# Side-chain preferences of a nanobody against an Hfq-related protein

The target was an Hfq-related domain-containing protein from Synechococcales: MGSSPDRRSADLDTSQPGVRQIQAWIRAELPLSLQLSNGSNLSGRPLWIDPCFLAVEPEPGASPVLINRDAIVLLRSLA

The starting nanobody was: QVQLQESGGGVVGPGGSLRLACAFSGRTSGLFVVAWFRQTPGEERDFVAAIVLYNDRTSYGDFVEGRFTITRDNAKNTVNLQMNFLKPEDTADYYCAAVRWGGPGGEYDYWGQGTQVTVSS

Folding the sequences together gives this model.
């Protein structure tokens, strides 16, 4: 019965308002628009978020795109 | 390529109603958001309403205050904006805009030419 409170760096930090906002968009299935640090843009349906990545479905039935959260310059809902 | 065409604008008295339509054609099977914006000369566009085509969720700008309703008609490839209780402040050019799956992302990629709504006092 191990404990891993010292492993919290692997956990999503829901005390952050930005994380809670993204989780709300995921639950509502609202389409997002992302501007990435390399200058590219992506939009689609958000699927999940973890400490490192935001997963987005860019087209119906396509494999998810995992976006490094550190690469996101701007993130907004399209609806 | 997607083409958007607005219709239904016109002149109406305060408290009146108008119904705007946005017809879309071309590669429309991939559209996933359709929205209405409005603009008065010298100002930035204001968000009016949006409908998410994969779950029919709707959203409205704060100034709408329950007066407008966005709906879709898949059979006609249209999205409509029913505007009730119109005020002089609603006078603007109204634009339909859309986002397509697999598009460049970042913003609404497709825009109509606009339809003028004038609410005369």
């Amino acid at each position: 019965m191990g404990s891993s409170p010292d492993r919290r760096s692997a956990d999503l930090d829901t005390s952050q308002p930005g994380v809670r906002q993204i989780q709300a968009w995921i639950r509502a299935e609202l389409p997002l628009s992302l501007q990435l640090s390399n200058g590219s843009n992506l939009s689609g349906r958000p699927l999940w978020i973890d400490p490192c990545f935001l997963a987005v479905e860019p087209e119906p039935g396509a494999s998810p795109v995992l976006i490094n959260r550190d690469a996101i310059v701007l993130l907004r809902s399209l609806a | 390529q997607v083409q958007l065409q607005e219709s239904g604008g016109g002149v109406v008295g305060p408290g009146g109603s108008l119904r705007l339509a946005c017809a879309f054609s071309g590669r429309t099977s991939g559209l996933f958001v359709v929205a209405w914006f409005r603009q008065t000369p010298g100002e930035e566009r204001d968000f009016v309403a949006a409908i998410v085509l994969y779950n029919d969720r709707t959203s409205y700008g704060d100034f709408v205050e329950g007066r407008f309703t966005i709906t879709r008609d898949n059979a006609k490839n249209t999205v409509n904006l029913q505007m009730n209780f119109l005020k002089p402040e609603d006078t603007a050019d109204y634009y339909c805009a859309a986002v397509r799956w697999g598009g460049p992302g970042g913003e609404y990629d497709y825009w109509g030419q606009g339809t003028q709504v004038t609410v005369s006092s």

The site comprised helical A28, loop residues E29 to P31, strand positions including S33 and G44, and loops around P58 to P60 and L78 to A79 of the target. All three binder CDRs touched it. Numbering is sequential along each chain, without an antibody scheme. Every structure and binding effect was computed rather than measured. Each variant was built on, and compared with, the best design so far, termed the reference.

## CDR1 and CDR3 near target L78

With G106->H/Y108->M in CDR3, the nanobody was predicted to bind more loosely. The backbone of G106 had hydrogen-bonded to target S33, and Y108 to the backbone of target L78. No reliable pose emerged, so the consequences of each change remained unknown.

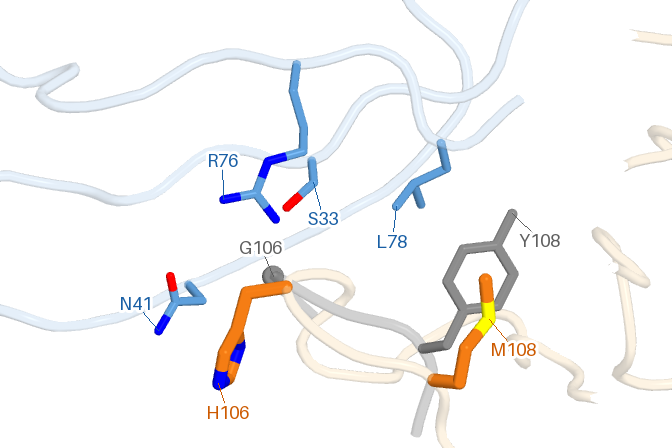
G106->H/Y108->M near target S33 and L78, with old side chains gray, new ones orange and target residues blue. Each close-up shows one of several predicted models, with close polar atoms joined by dashes; the text follows the consensus of the predictions, so the two can differ.

F32->L in CDR1 was probably neutral for predicted binding and was not retained. The smaller leucine still lay against target P31 but exchanged target L78 for S43, while binder W101 gained target R45 and E57. The aromatic ring therefore appeared dispensable.

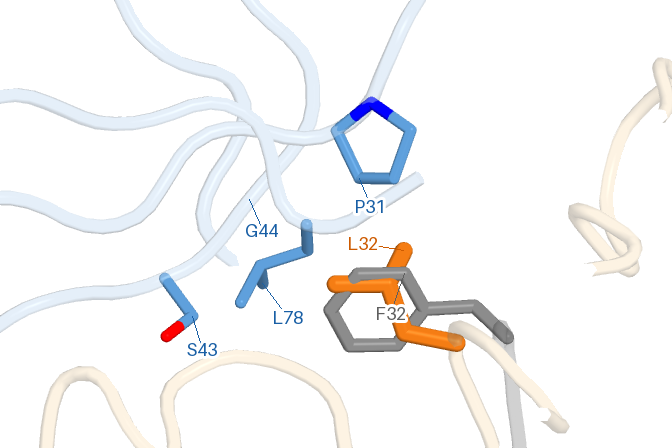
F32->L beside target P31, S43, G44 and L78.

With L31->P/F32->L/P104->T, the modelled association improved, and this variant became the reference. Binder L32 rested on target P31, S43 and G44, whereas binder position 31 still made no stable contact and T104 only grazed target N41. Binder G102 gained a backbone hydrogen bond with target P58, although G106 lost its bond to target S33. Since F32->L alone was neutral, the benefit probably required at least one accompanying change.

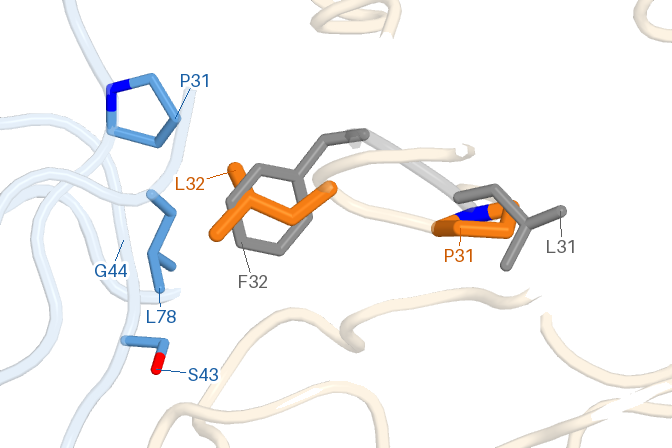
F32->L and L31->P with target P31, S43, G44 and L78.

## The CDR3 loop and its neighbours

W101->R was predicted to loosen binding. The tryptophan had covered target G44, R45 and E57 to P60, and the arginine variant could not be placed with confidence. Despite the nearby glutamates, a flexible cation seemed a poor substitute for a broad ring on this proline-rich surface.

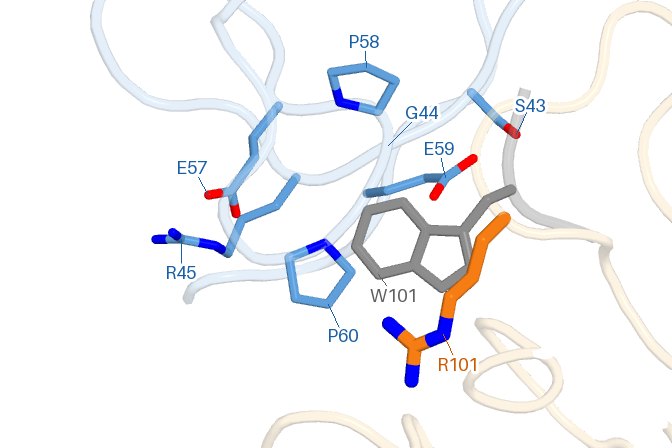
W101->R against target G44, R45 and E57 to P60.

G102->L/E107->R probably made a worse binder, according to the prediction. Binder G102 had formed backbone hydrogen bonds with target S43 and P58; leucine kept the former but merely packed against P58. Charge reversal at binder position 107 replaced a salt bridge to target R76 with packing on target L78. New backbone bonds to target S43 evidently did not compensate.

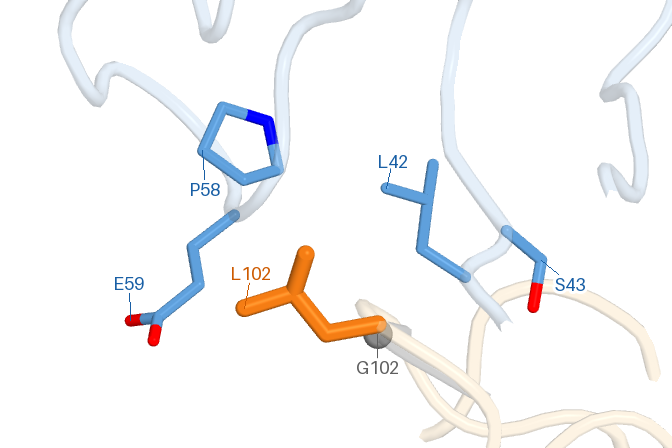
G102->L near target L42, S43, P58 and E59.

With V99->A/G102->L, the computed association deteriorated. The shorter alanine scarcely reached target L78, on which valine had rested, and binder L102 again lacked the bond to target P58. This recurring loss suggested that glycine suited the close approach of the backbones, although leucine was never tested alone.

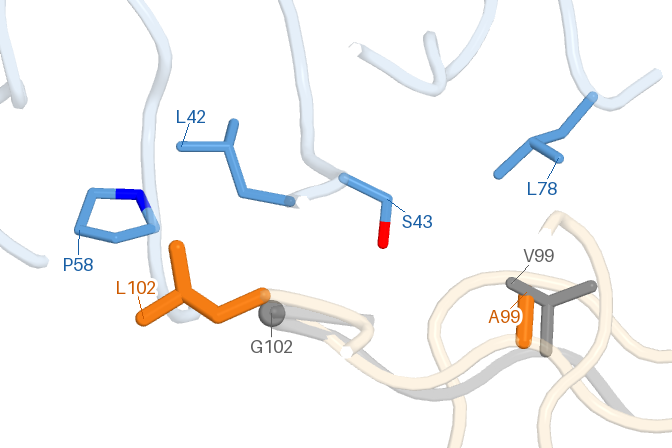
V99->A/G102->L with target S43, P58 and L78.

The S29->K/L32->Y/Y108->E variant was predicted to bind far more loosely and had no dependable pose. Binder S29 had touched target P60, L32 had lain on target P31, S43 and G44, and Y108 had brushed target L78. Added bulk or charge beside these largely nonpolar surfaces may have been responsible.

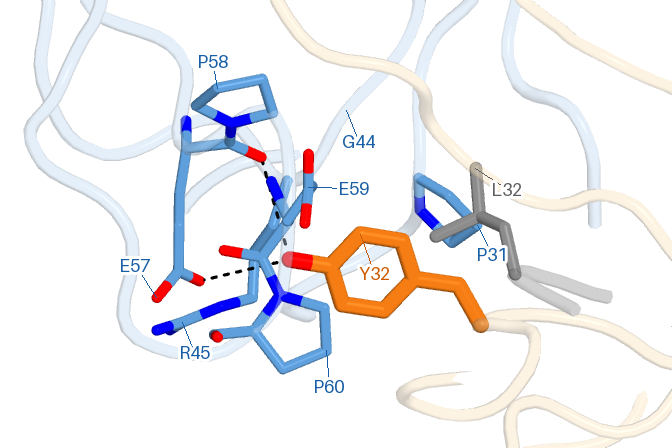
L32->Y amid target P31, G44, R45 and P58 to P60.

G103->I gave a probably better binder in the model and was carried forward. Glycine had only skimmed target N41 and S43, whereas isoleucine packed on target L42, a natural hydrophobic partner. Binder T104 also gained a backbone hydrogen bond with target N41, suggesting that the loop settled more closely along the strand.

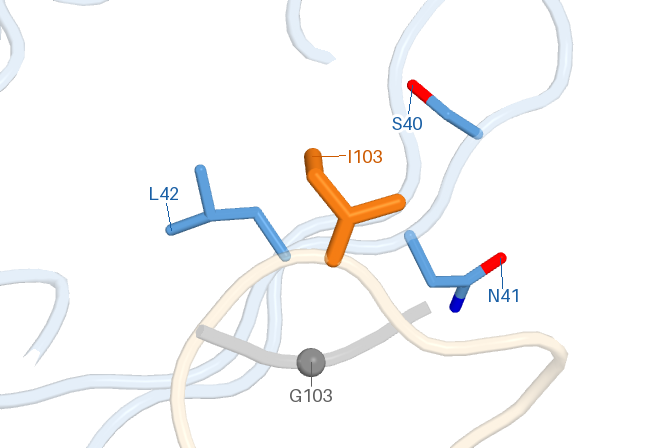
G103->I near target S40, N41 and L42, with the old binder laid onto the new pose.

## CDR1 and CDR2 around target P31

With Y54->D/R100->Y/G106->T, the predicted association weakened. Binder Y54 had hydrogen-bonded to the backbone of target E29 and packed on E29, P31 and R45; aspartate instead formed a salt bridge with R45 and touched target P60. Binder Y100 found no stable partner, while T106 bonded to target S33 and R76. The pose shifted and binder L32 lost its packing, which may have outweighed the new polar contacts.

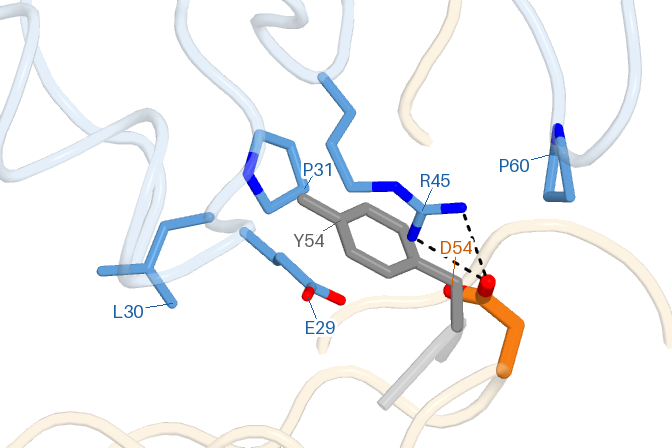
Y54->D near target E29, P31, R45 and P60.

L32->S/Y54->F was expected to bind much more loosely, and its pose was uncertain. Serine removed most of the nonpolar surface that had met target P31, and phenylalanine lacked the hydroxyl that presumably bonded to target E29. Either loss could have mattered.

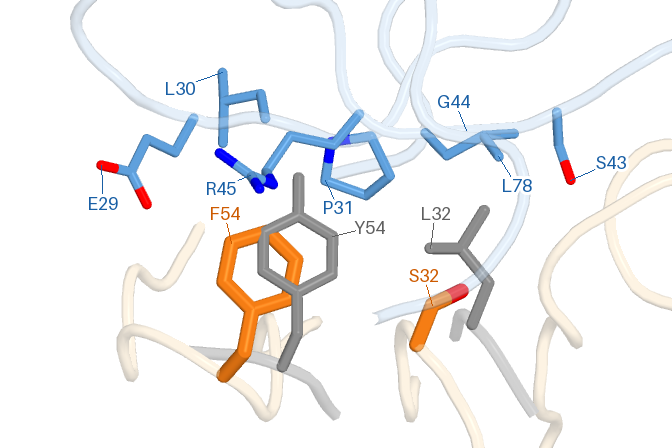
L32->S/Y54->F around target E29, P31, S43 and R45.

V33->F/G106->H probably produced a much worse binder, by prediction. Binder V33 had touched target P31 and L78, but the larger phenylalanine left P31 for L78 and A79. Binder H106 made no lasting contact, where glycine had grazed target N41, and E107 lost its packing on target S33 and L78. Bulk at either position may have spoiled the fit.

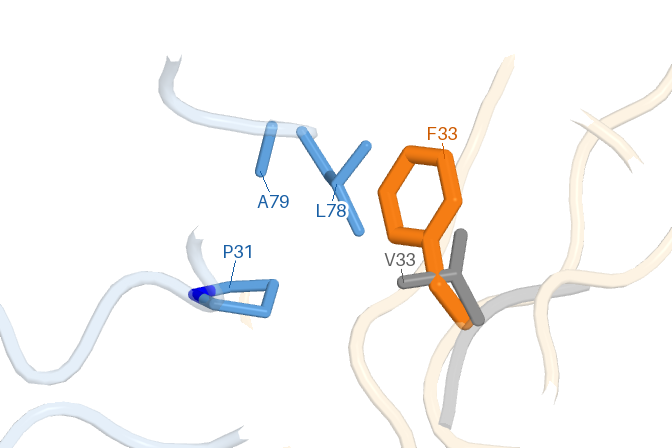
V33->F beside target P31, L78 and A79.

With binder P31->L/D56->G, the modelled association improved, giving a new reference with the original leucine restored. Neither position held a steady target contact before or after. Binder Y108 regained its bond to the backbone of target L78, while I103 left target L42. These contacts did not clearly explain the gain.

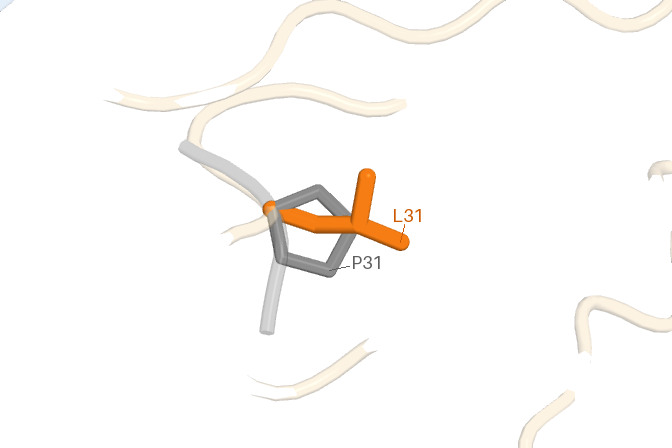
Binder P31->L, with no target residue close enough to be drawn.

## CDR2 and the CDR3 contacts at target P58

G102->D was predicted to make binding far looser, and no credible pose was obtained. Glycine had bonded through its backbone to target S43 and P58. As with leucine, a side chain may have obstructed this close approach, here with an added charge to accommodate.

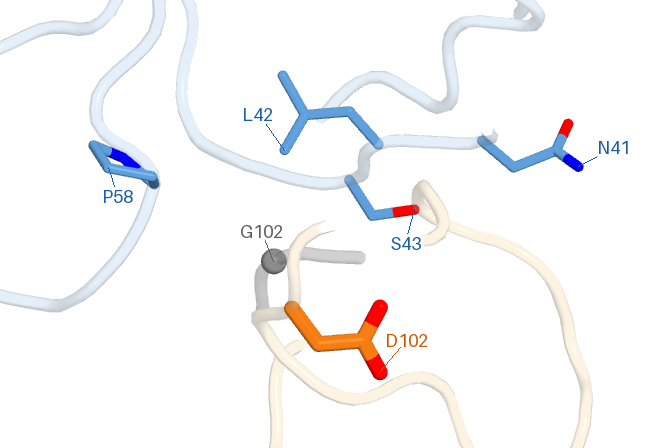
G102->D near target L42, S43 and P58, with the variant laid onto the earlier design's pose.

R57->V/W101->M/G102->W was probably a far worse binder in the calculation, again without a trustworthy pose. Binder R57 had bonded to the backbone of target A28. The other changes removed the ring covering target P58 to P60 and put bulk at the neighbouring glycine, but their contributions could not be separated.

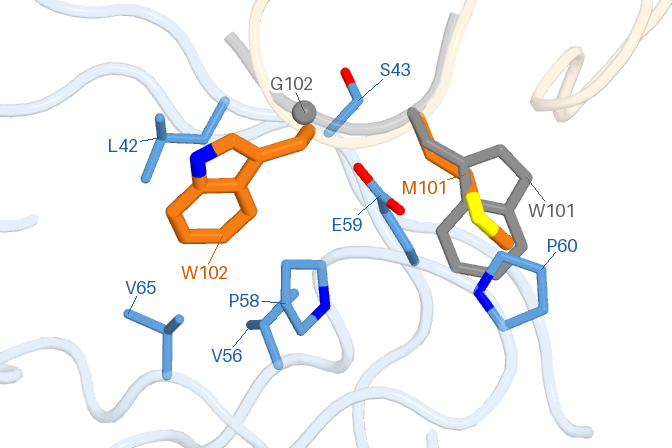
W101->M/G102->W near target S43 and P58 to P60.

With R57->A in CDR2, the predicted association strengthened, and the change was kept. Alanine gave up the hydrogen bond and packing at target A28 and only brushed target L30. Binder G105 gained a backbone bond to target N41, while A50 left target A79. The arginine's contacts were thus dispensable, and removing it may have let the nanobody seat differently.

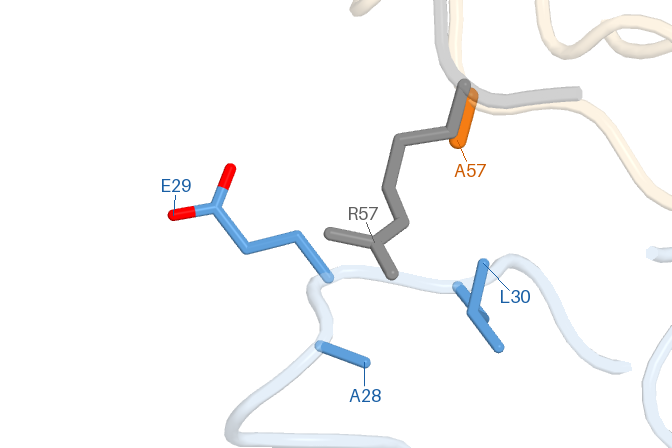
R57->A beside target A28, E29 and L30.

The W101->M/Y108->M variant was expected to bind far more loosely. Binder M101 still reached target P58 to P60 but not G44, R45 or E57, and M108 lost the tyrosine's packing on target L78. The bond from binder G105 to target N41 also disappeared. Hydrophobicity alone apparently could not replace aromatic breadth at one or both positions.

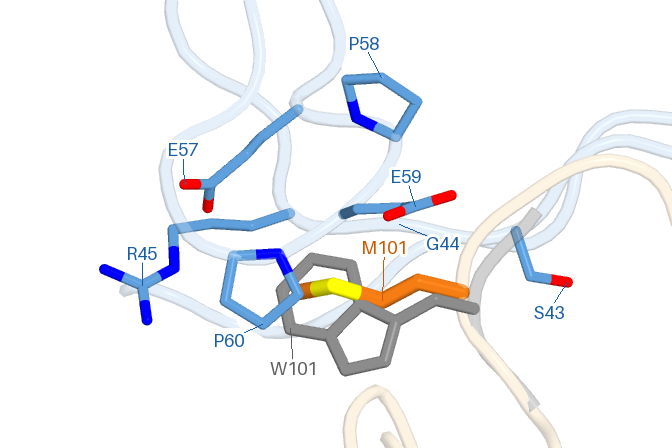
W101->M against target G44, R45 and E57 to P60.

V52->I/Y54->I/G105->S was predicted to be a much worse binder and lacked a convincing pose. Binder V52 had packed on target P31, Y54 had bonded to target E29, and G105 to target N41. Like the earlier variants that replaced Y54, this one carried other changes, so the tyrosine's importance remained an inference.

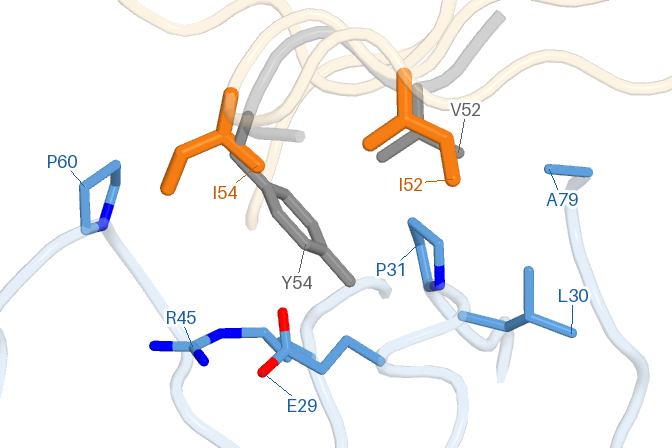
V52->I/Y54->I around target E29, P31 and R45.

## The interface as a whole

The best design carried F32->L/D56->G/R57->A/G103->I/P104->T. It was predicted to bind far better than the starting nanobody, with a confidently modelled interface.

Its sequence was: QVQLQESGGGVVGPGGSLRLACAFSGRTSGLLVVAWFRQTPGEERDFVAAIVLYNGATSYGDFVEGRFTITRDNAKNTVNLQMNFLKPEDTADYYCAAVRWGITGGEYDYWGQGTQVTVSS

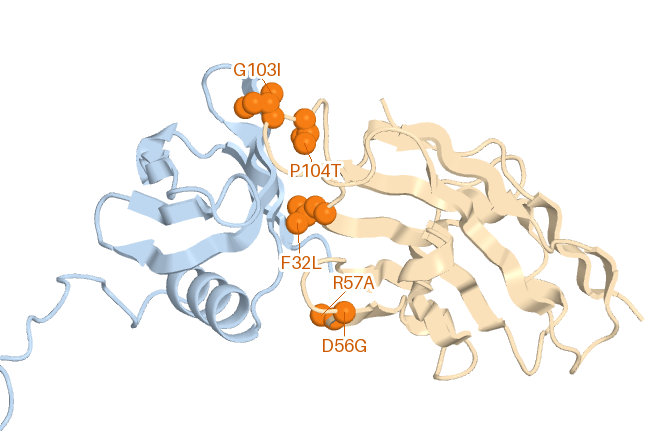
The final complex, with the target pale blue, the binder pale orange and side chains differing from the start as orange spheres.

The predictions favored a broad aromatic residue at binder position 101 over target G44, R45 and E57 to P60, followed by glycine at 102 for backbone pairing with target S43 and P58. Binder T104 and G105 added backbone bonds to target N41. Isoleucine was preferred to glycine at 103, although its contact with target L42 did not persist.

Around target P31, the models favored moderate nonpolar side chains at binder positions 32, 33 and 52, with Y54 and N55 bonding to the backbone of target E29. Alanine was preferred to arginine at binder position 57. Binder E107 paired with target R76, and Y108 covered target L78, although neither was tested in isolation.

The clearest changes to avoid were arginine at binder position 101 and aspartate at 102. Evidence from combined changes also argued against methionine at 101, bulk at 33, 102 or 106, charge reversal at 107, and replacing either Y54 or Y108.